User: What surface does my nanobody cover on this DNA-packaging protein from Anaerococcus?

Target: MKNAEKIDSLTTLVKQREGILNSVQDEYIKAIVEGVIKELEKQHGISVNLDDMDIFMLIVDMASFRYSNRDSIEGFPKHLEYRLRNFYINKSNDIEGE

Starting nanobody: DVQLVESGGGLVQPGGSLRLSCAASESIFGLYSMAWYRQGPGEQRELVAVILIDGDTIYADSVKGRFTISRDNAKNMVYLLMSNLRPEDTAVYYCNRIFGEPWGQGTQVTVSS

Co-folded model of the target and the binder:
Amino acid sequence: MKNAEKIDSLTTLVKQREGILNSVQDEYIKAIVEGVIKELEKQHGISVNLDDMDIFMLIVDMASFRYSNRDSIEGFPKHLEYRLRNFYINKSNDIEGE
Amino acid sequence: DVQLVESGGGLVQPGGSLRLSCAASESIFGLYSMAWYRQGPGEQRELVAVILIDGDTIYADSVKGRFTISRDNAKNMVYLLMSNLRPEDTAVYYCNRIFGEPWGQGTQVTVSS
């Protein structure tokens, strides 16, 4: 399993989304990415497959939100919550329909 | 201002193959994760394939096992090899860095009997 390389790639994509050009905050952003993965697994019961484009891009968007709103206690915006819910439903259906 | 030029599209029968190419006016492909997107008639542009900076690739479920993204950083080129094409793959295909602008003109792929 190459999750460590994919976690670094997720971190890089968060930086690309946020326009960050240096590496000063790399470990901080990586910790946010890892926290989002744990949140999906622990709080939502989703087995995270980093080869799944939908979950990969969801993690980037969730982590980017956490990074941009790091001084806020607000939850995720509704559009991210809907994507999470739809991924959960679609994953159950797609496994059966493969 | 980076210009993106997609090429290699065309009309193919179902089950056929095409290789799309993407050239950029500047050497950007080694600095960014790159992607192919597509936009069907009346649809929003959707992400099809990603090649990450480290060379790892990710595909939309609808194209897994049929499409291969690759790049040649020395030539500043990104490619999409499409095989076993289906009518639902009909779209204008675009390349870009992920979250990037501007967009090129795209290259039309039409899969029809």

Model: It covers a mostly helical surface, where the target's hydrophobic Leu13, Met53, Phe56, Met57 and Val60 lie alongside polar Ser9, Gln16 and Arg17. All structures and binding outcomes here are computed predictions, with no assay behind them. Numbering runs sequentially along each chain rather than following an antibody scheme.

User: How should the Y59K/I98V mutant rank against the starting nanobody?

Model: Above it in predicted binding, so it becomes the baseline. In CDR3, Val98 keeps isoleucine's packing against target Leu13 and its backbone hydrogen bond to Gln16. In CDR2, position 59 still only grazes target Met53. These contacts leave the gain unexplained.

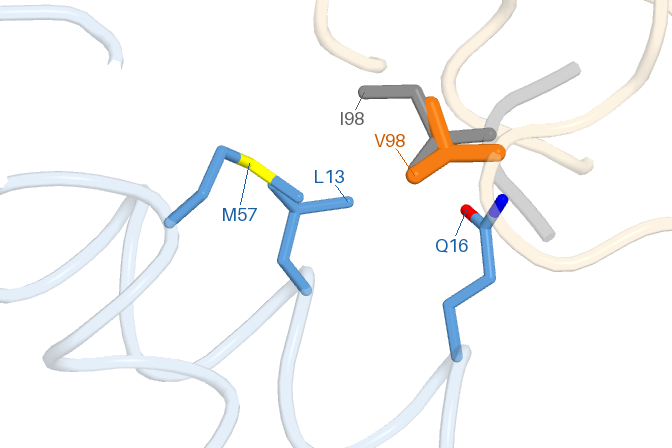
I98V near target Leu13, Gln16 and Met57, with the old side chain gray, the new one orange and target residues blue. Throughout, dashed lines are the polar contacts of just the one model drawn; the discussion ignores those that don't recur across predictions.

User: Does L52I/V98W hurt or help binding?

Model: It is predicted to hurt. Ile52 in CDR2 adds target Ser9 and Thr12 to its contacts, and Trp98 reaches target Arg17, Met57 and Val60. However, binder Phe99 loses those last two, suggesting that tryptophan displaces a better-fitting neighbor.

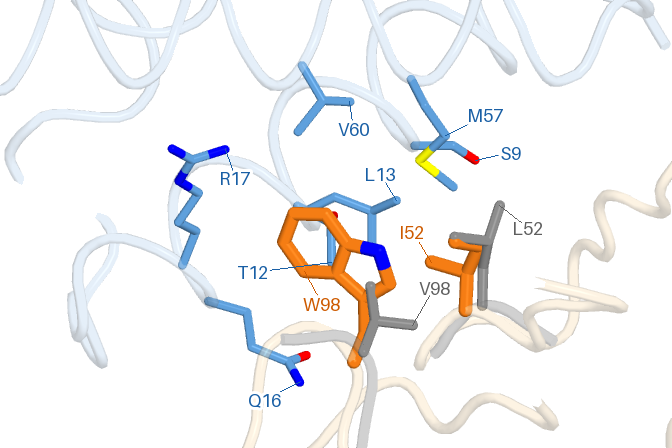
L52I/V98W with target Ser9, Leu13, Met57 and Val60.

User: Which way does Y32T/I58F/R97Q shift affinity?

Model: Downward, in the prediction. Thr32 in CDR1 trades packing for a hydrogen bond with target Gln16, which position 97 still only brushes. Phe58 in CDR2 keeps target Met53 and Phe56 and adds Lys6 and Asp51. Its ring may fit awkwardly, but no replacement is isolated.

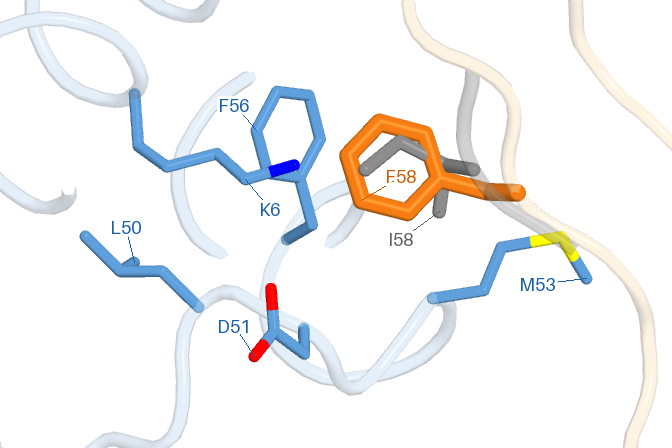
I58F beside target Lys6, Asp51, Met53 and Phe56.

User: Any binding penalty from Y32W/D54N?

Model: None is predicted, and no bonus either. Trp32 rests against target Gln16 as tyrosine does, and position 54 in CDR2 remains marginal at target Ser9. Binder Asp56 loses its salt bridge to target Lys6 without evident net cost.

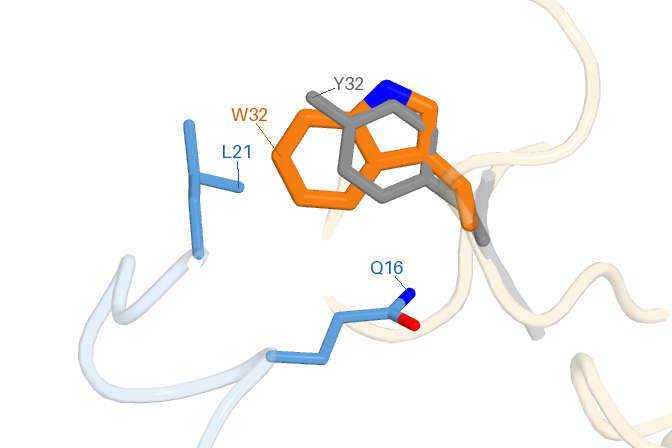
Y32W beside target Gln16 and Leu21.

User: Following K59F/F99G, how does the binder compare with the baseline?

Model: It is expected to bind far worse. Position 59 stays peripheral, but Gly99 removes the CDR3 ring that lies against target Arg17, Met57 and Val60, leaving only a faint touch on Arg17. Uncovering that largely hydrophobic patch probably explains the drop.

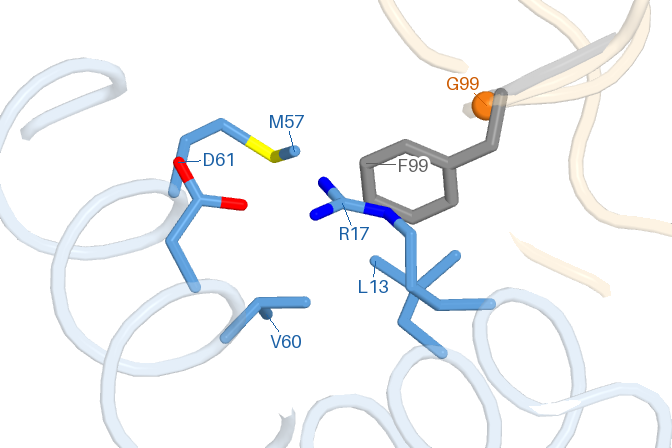
F99G with target Arg17, Met57 and Val60.

User: Where does Y32N/S33D/D54N rank?

Model: Far below the baseline in predicted binding, with no reliable bound structure to inspect. Baseline Tyr32 and Ser33 both meet target Gln16, the latter through a backbone hydrogen bond. A charge at 33 could be costly to bury, though that is conjecture.

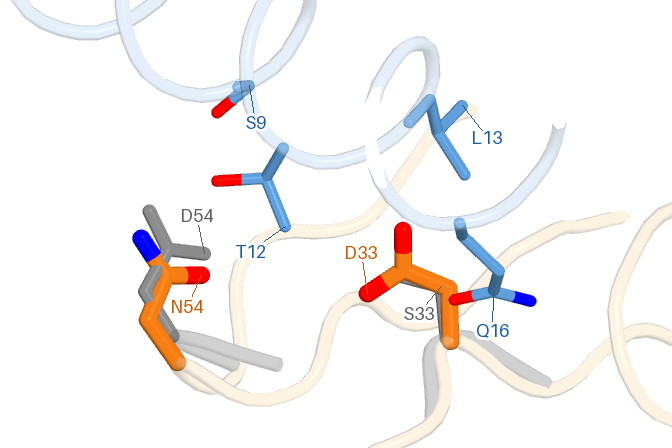
S33D/D54N laid onto the baseline pose, near target Ser9, Leu13 and Gln16.

User: Does D56E/F99R help or hurt?

Model: It hurts predicted binding greatly, and the mutant's placement is uncertain. Glu56 in CDR2 retains the charge that pairs with target Lys6 in the baseline. The likelier culprit is Arg99, which would put a positive charge by target Arg17 and hydrophobic Met57 and Val60.

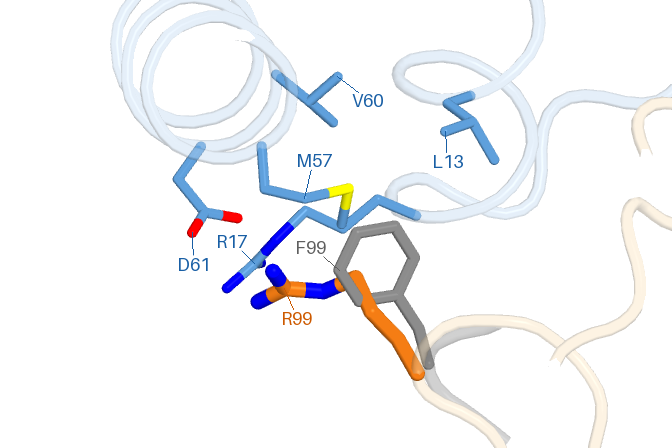
F99R laid onto the baseline pose, near target Arg17, Met57 and Val60.

User: In which direction does I53L/V98I move affinity?

Model: Computed affinity drops. Position 53 in CDR2 still meets target Thr12, and position 98 keeps target Leu13 and Gln16. The contacts offer no explanation, although the result agrees with the first mutant in hinting at a preference for Val98.

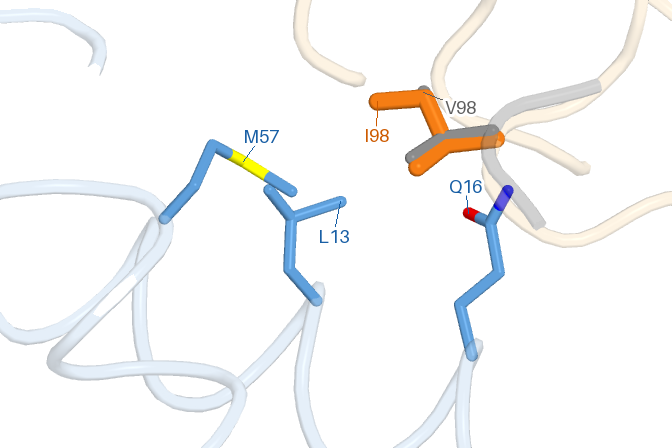
V98I beside target Leu13, Gln16 and Met57.

User: Does Y32F/I53L/D56E carry a binding penalty?

Model: Neither penalty nor bonus is predicted. Phe32 and Leu53 preserve contact with target Gln16 and Thr12, respectively. Glu56 keeps the salt bridge to target Lys6, but leaves Met1 and approaches negatively charged Glu5. Tolerance of Leu53 here points toward Ile98 as the previous mutant's problem.

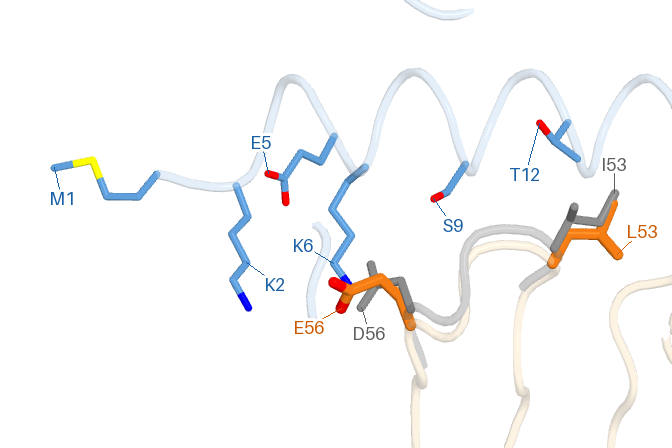
I53L/D56E with target Met1, Glu5, Lys6 and Thr12.

User: How does the binder compare after D56W/K59V/F99D?

Model: Its modelled binding is worse. Trp56 keeps target Met1 but loses the Lys6 salt bridge, while Val59 stays peripheral. Asp99 forms a salt bridge with target Arg17, yet gives up Met57 and Val60 and nears the target's Asp61. The new ion pair apparently cannot cover these costs.

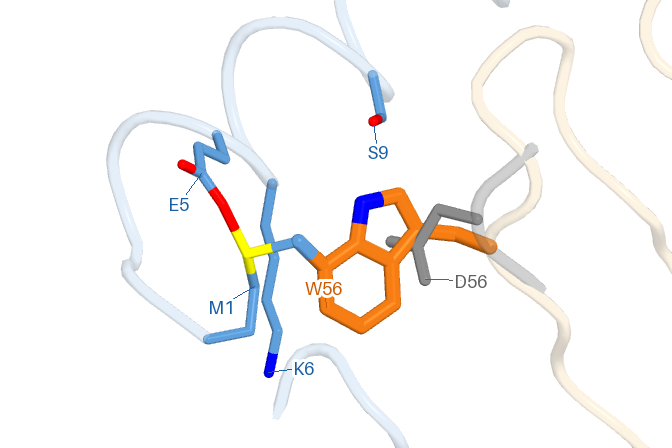
D56W near target Met1, Glu5, Lys6 and Ser9.

User: How should Y32S/D54H be ranked?

Model: About level with the baseline in predicted binding. Ser32 nearly lets go of target Gln16, and His54, like aspartate, only skims Ser9. Binder Leu52 gains target Ser9, while binder Asp56 loses its salt bridge. The ring at 32 seems dispensable.

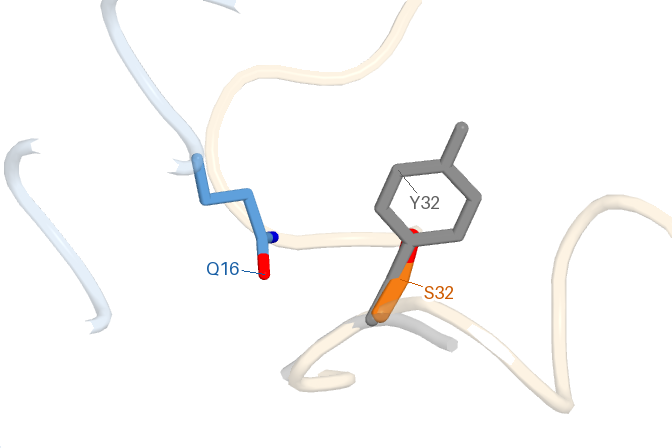
Y32S beside target Gln16.

User: Say whether Y32S/F99L hurts or helps.

Model: It is predicted to hurt badly, and no dependable pose emerges. Since the previous mutant tolerates Ser32, suspicion falls on Leu99. Although hydrophobic, leucine may lack the broad face that phenylalanine spreads over target Arg17, Met57 and Val60.

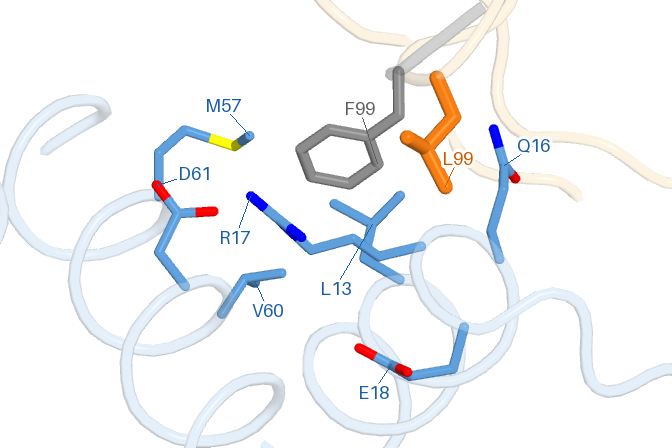
F99L laid onto the baseline pose, near target Leu13, Arg17, Met57 and Val60.

User: Predict how S33Y/I58W shifts affinity.

Model: Sharply downward is the expectation, with the bound arrangement unresolved. Both replacements add bulk at existing contacts, Ser33 with target Gln16 and Ile58 with target Met53 and Phe56. Crowding at either site is plausible.

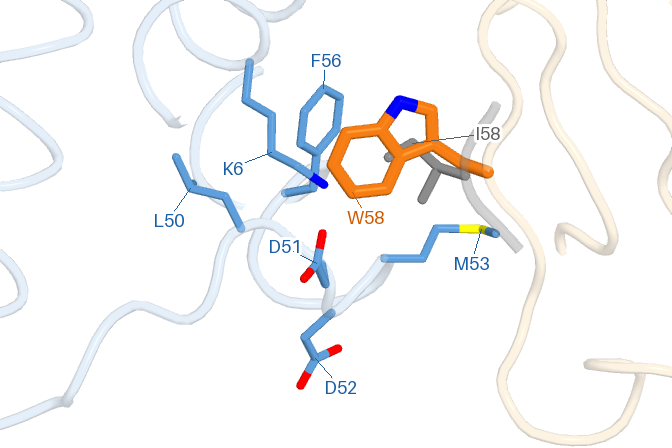
I58W near target Lys6, Asp51, Met53 and Phe56.

User: Any binding penalty from D56F/I58L?

Model: None; it is a predicted bonus, and this mutant becomes the baseline. Binder Phe56 gives up target Met1 and the salt bridge to lie against Lys6, perhaps along its hydrocarbon stem. Leu58 keeps target Met53 and Phe56 and adds Asp51. Either replacement, or both, could account for the gain.

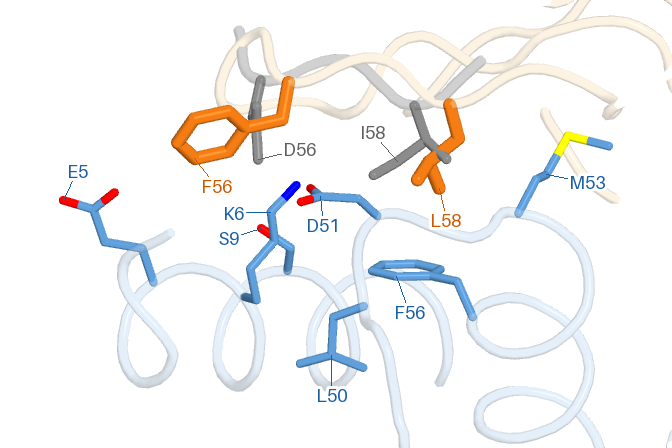
D56F/I58L with target Lys6, Asp51, Met53 and Phe56.

User: Following Y32N/L52F, how does binding compare with this baseline?

Model: It is predicted to be comparable, so the baseline stays. Asn32 still meets target Gln16, and Phe52 adds target Ser9 to Leu13 and Phe56. Binder Phe56 also reaches Ser9, but binder Asp54 loses its hydrogen bond there, possibly offsetting the added packing.

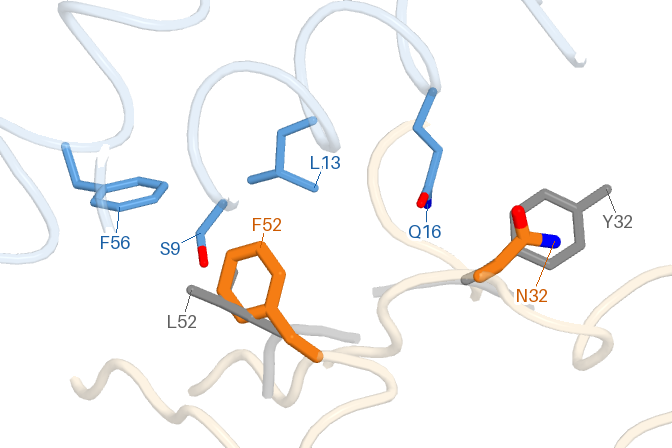
Y32N/L52F with target Ser9, Leu13, Gln16 and Phe56.

User: Where should L58V/R97F rank?

Model: Far below the baseline in computed binding. The shorter Val58 loses target Asp51, although binder Lys64 gains a hydrogen bond to that residue's backbone. Phe97, like arginine, hardly reaches target Gln16. Looser packing or an altered CDR3 shape may contribute, but the contacts do not explain so large a drop.

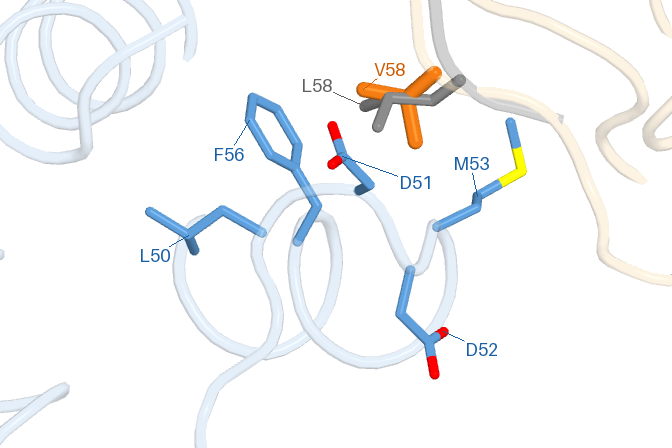
L58V near target Asp51, Met53 and Phe56.

User: Does S33A/L52F/D54N hurt or help?

Model: It helps predicted binding and becomes the baseline. Ala33 preserves the backbone hydrogen bond to target Gln16, which binder Phe99 now also contacts. Binder Phe52 and Phe56 again reach target Ser9, while Asn54 keeps the hydrogen bond there and adds one to the backbone of target Glu5. Since Phe52 brings no net gain alongside Asn32, it may need these partners, or they may supply the benefit themselves.

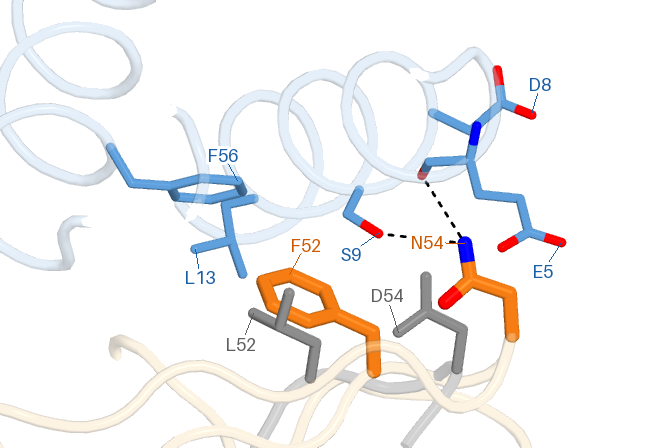
L52F/D54N with target Glu5, Ser9, Leu13 and Phe56.

User: Which way does Y32H/F52S move affinity?

Model: Steeply downward, by prediction. His32 maintains contact with target Gln16, but Ser52 loses the ring's hold on target Ser9, Leu13 and Phe56. Binder Asn54 also loses its bond to Ser9, and Phe99 its contact with target Leu13 and Gln16. A large hydrophobic residue at 52 seems to brace the wider interface.

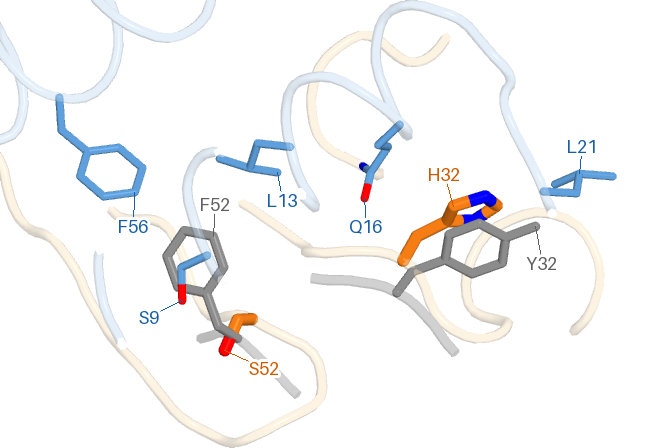
Y32H/F52S with target Ser9, Leu13, Gln16 and Phe56.

User: Is there a binding penalty from A33F/N54R/V98L?

Model: Yes, a large predicted one. Phe33 spreads across target Ser9, Thr12, Leu13 and Gln16, and Leu98 adds target Met57, but Arg54 forfeits asparagine's hydrogen bonds. Binder Phe52 loses target Leu13, and binder Phe56 loses target Ser9 and Phe56. The added bulk may push CDR2 away.

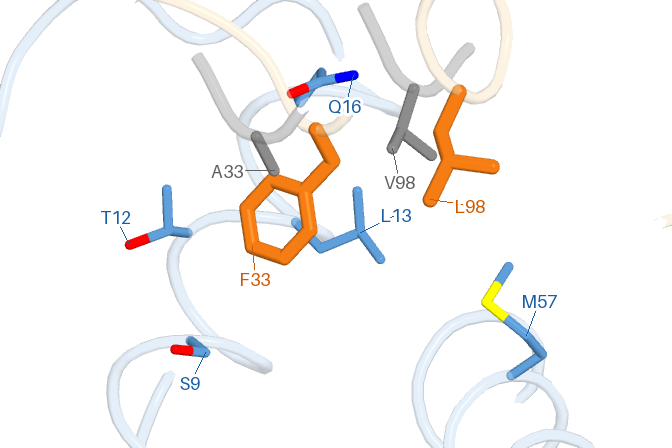
A33F/V98L with target Ser9, Thr12, Leu13, Gln16 and Met57.

User: Which design is best overall?

Model: The one carrying S33A/L52F/D54N/D56F/I58L/Y59K/I98V. It is predicted to bind far better than the starting nanobody, with a confidently modelled interface.

Final nanobody: DVQLVESGGGLVQPGGSLRLSCAASESIFGLYAMAWYRQGPGEQRELVAVIFINGFTLKADSVKGRFTISRDNAKNMVYLLMSNLRPEDTAVYYCNRVFGEPWGQGTQVTVSS

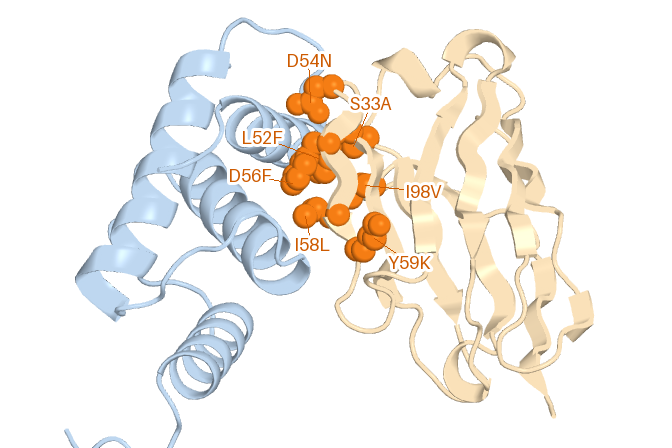
The whole final complex, with the target pale blue, the binder pale orange and side chains that differ from the start as orange spheres.

User: What does this target want from a binder?

Model: The predictions favor well-fitted hydrophobic side chains: Phe99 over target Leu13, Arg17, Met57 and Val60, phenylalanine or leucine at 52 against target Leu13 and Phe56, and compact Val98 beside Leu13. Binder Phe56 and Leu58 are favored as a pair, covering target Lys6, Met53 and Phe56, while framework Leu47, never varied, rests on target Met53 and Met57.

At the polar edge, they favor a small residue at 33, backbone hydrogen bonds from 33 and 98 to target Gln16, and, together with Ala33 and Phe52, Asn54 bonding to target Glu5 and Ser9. Binder position 32 accepts varied side chains.

They disfavor mutants that replace Phe99, shrink 52 to serine, put bulk or charge at 33, enlarge 98, or place aromatic rings at 58. Because the replacements come in groups, each single-position preference is an inference. Extra contacts deserve particular caution when they displace a neighbor's packing.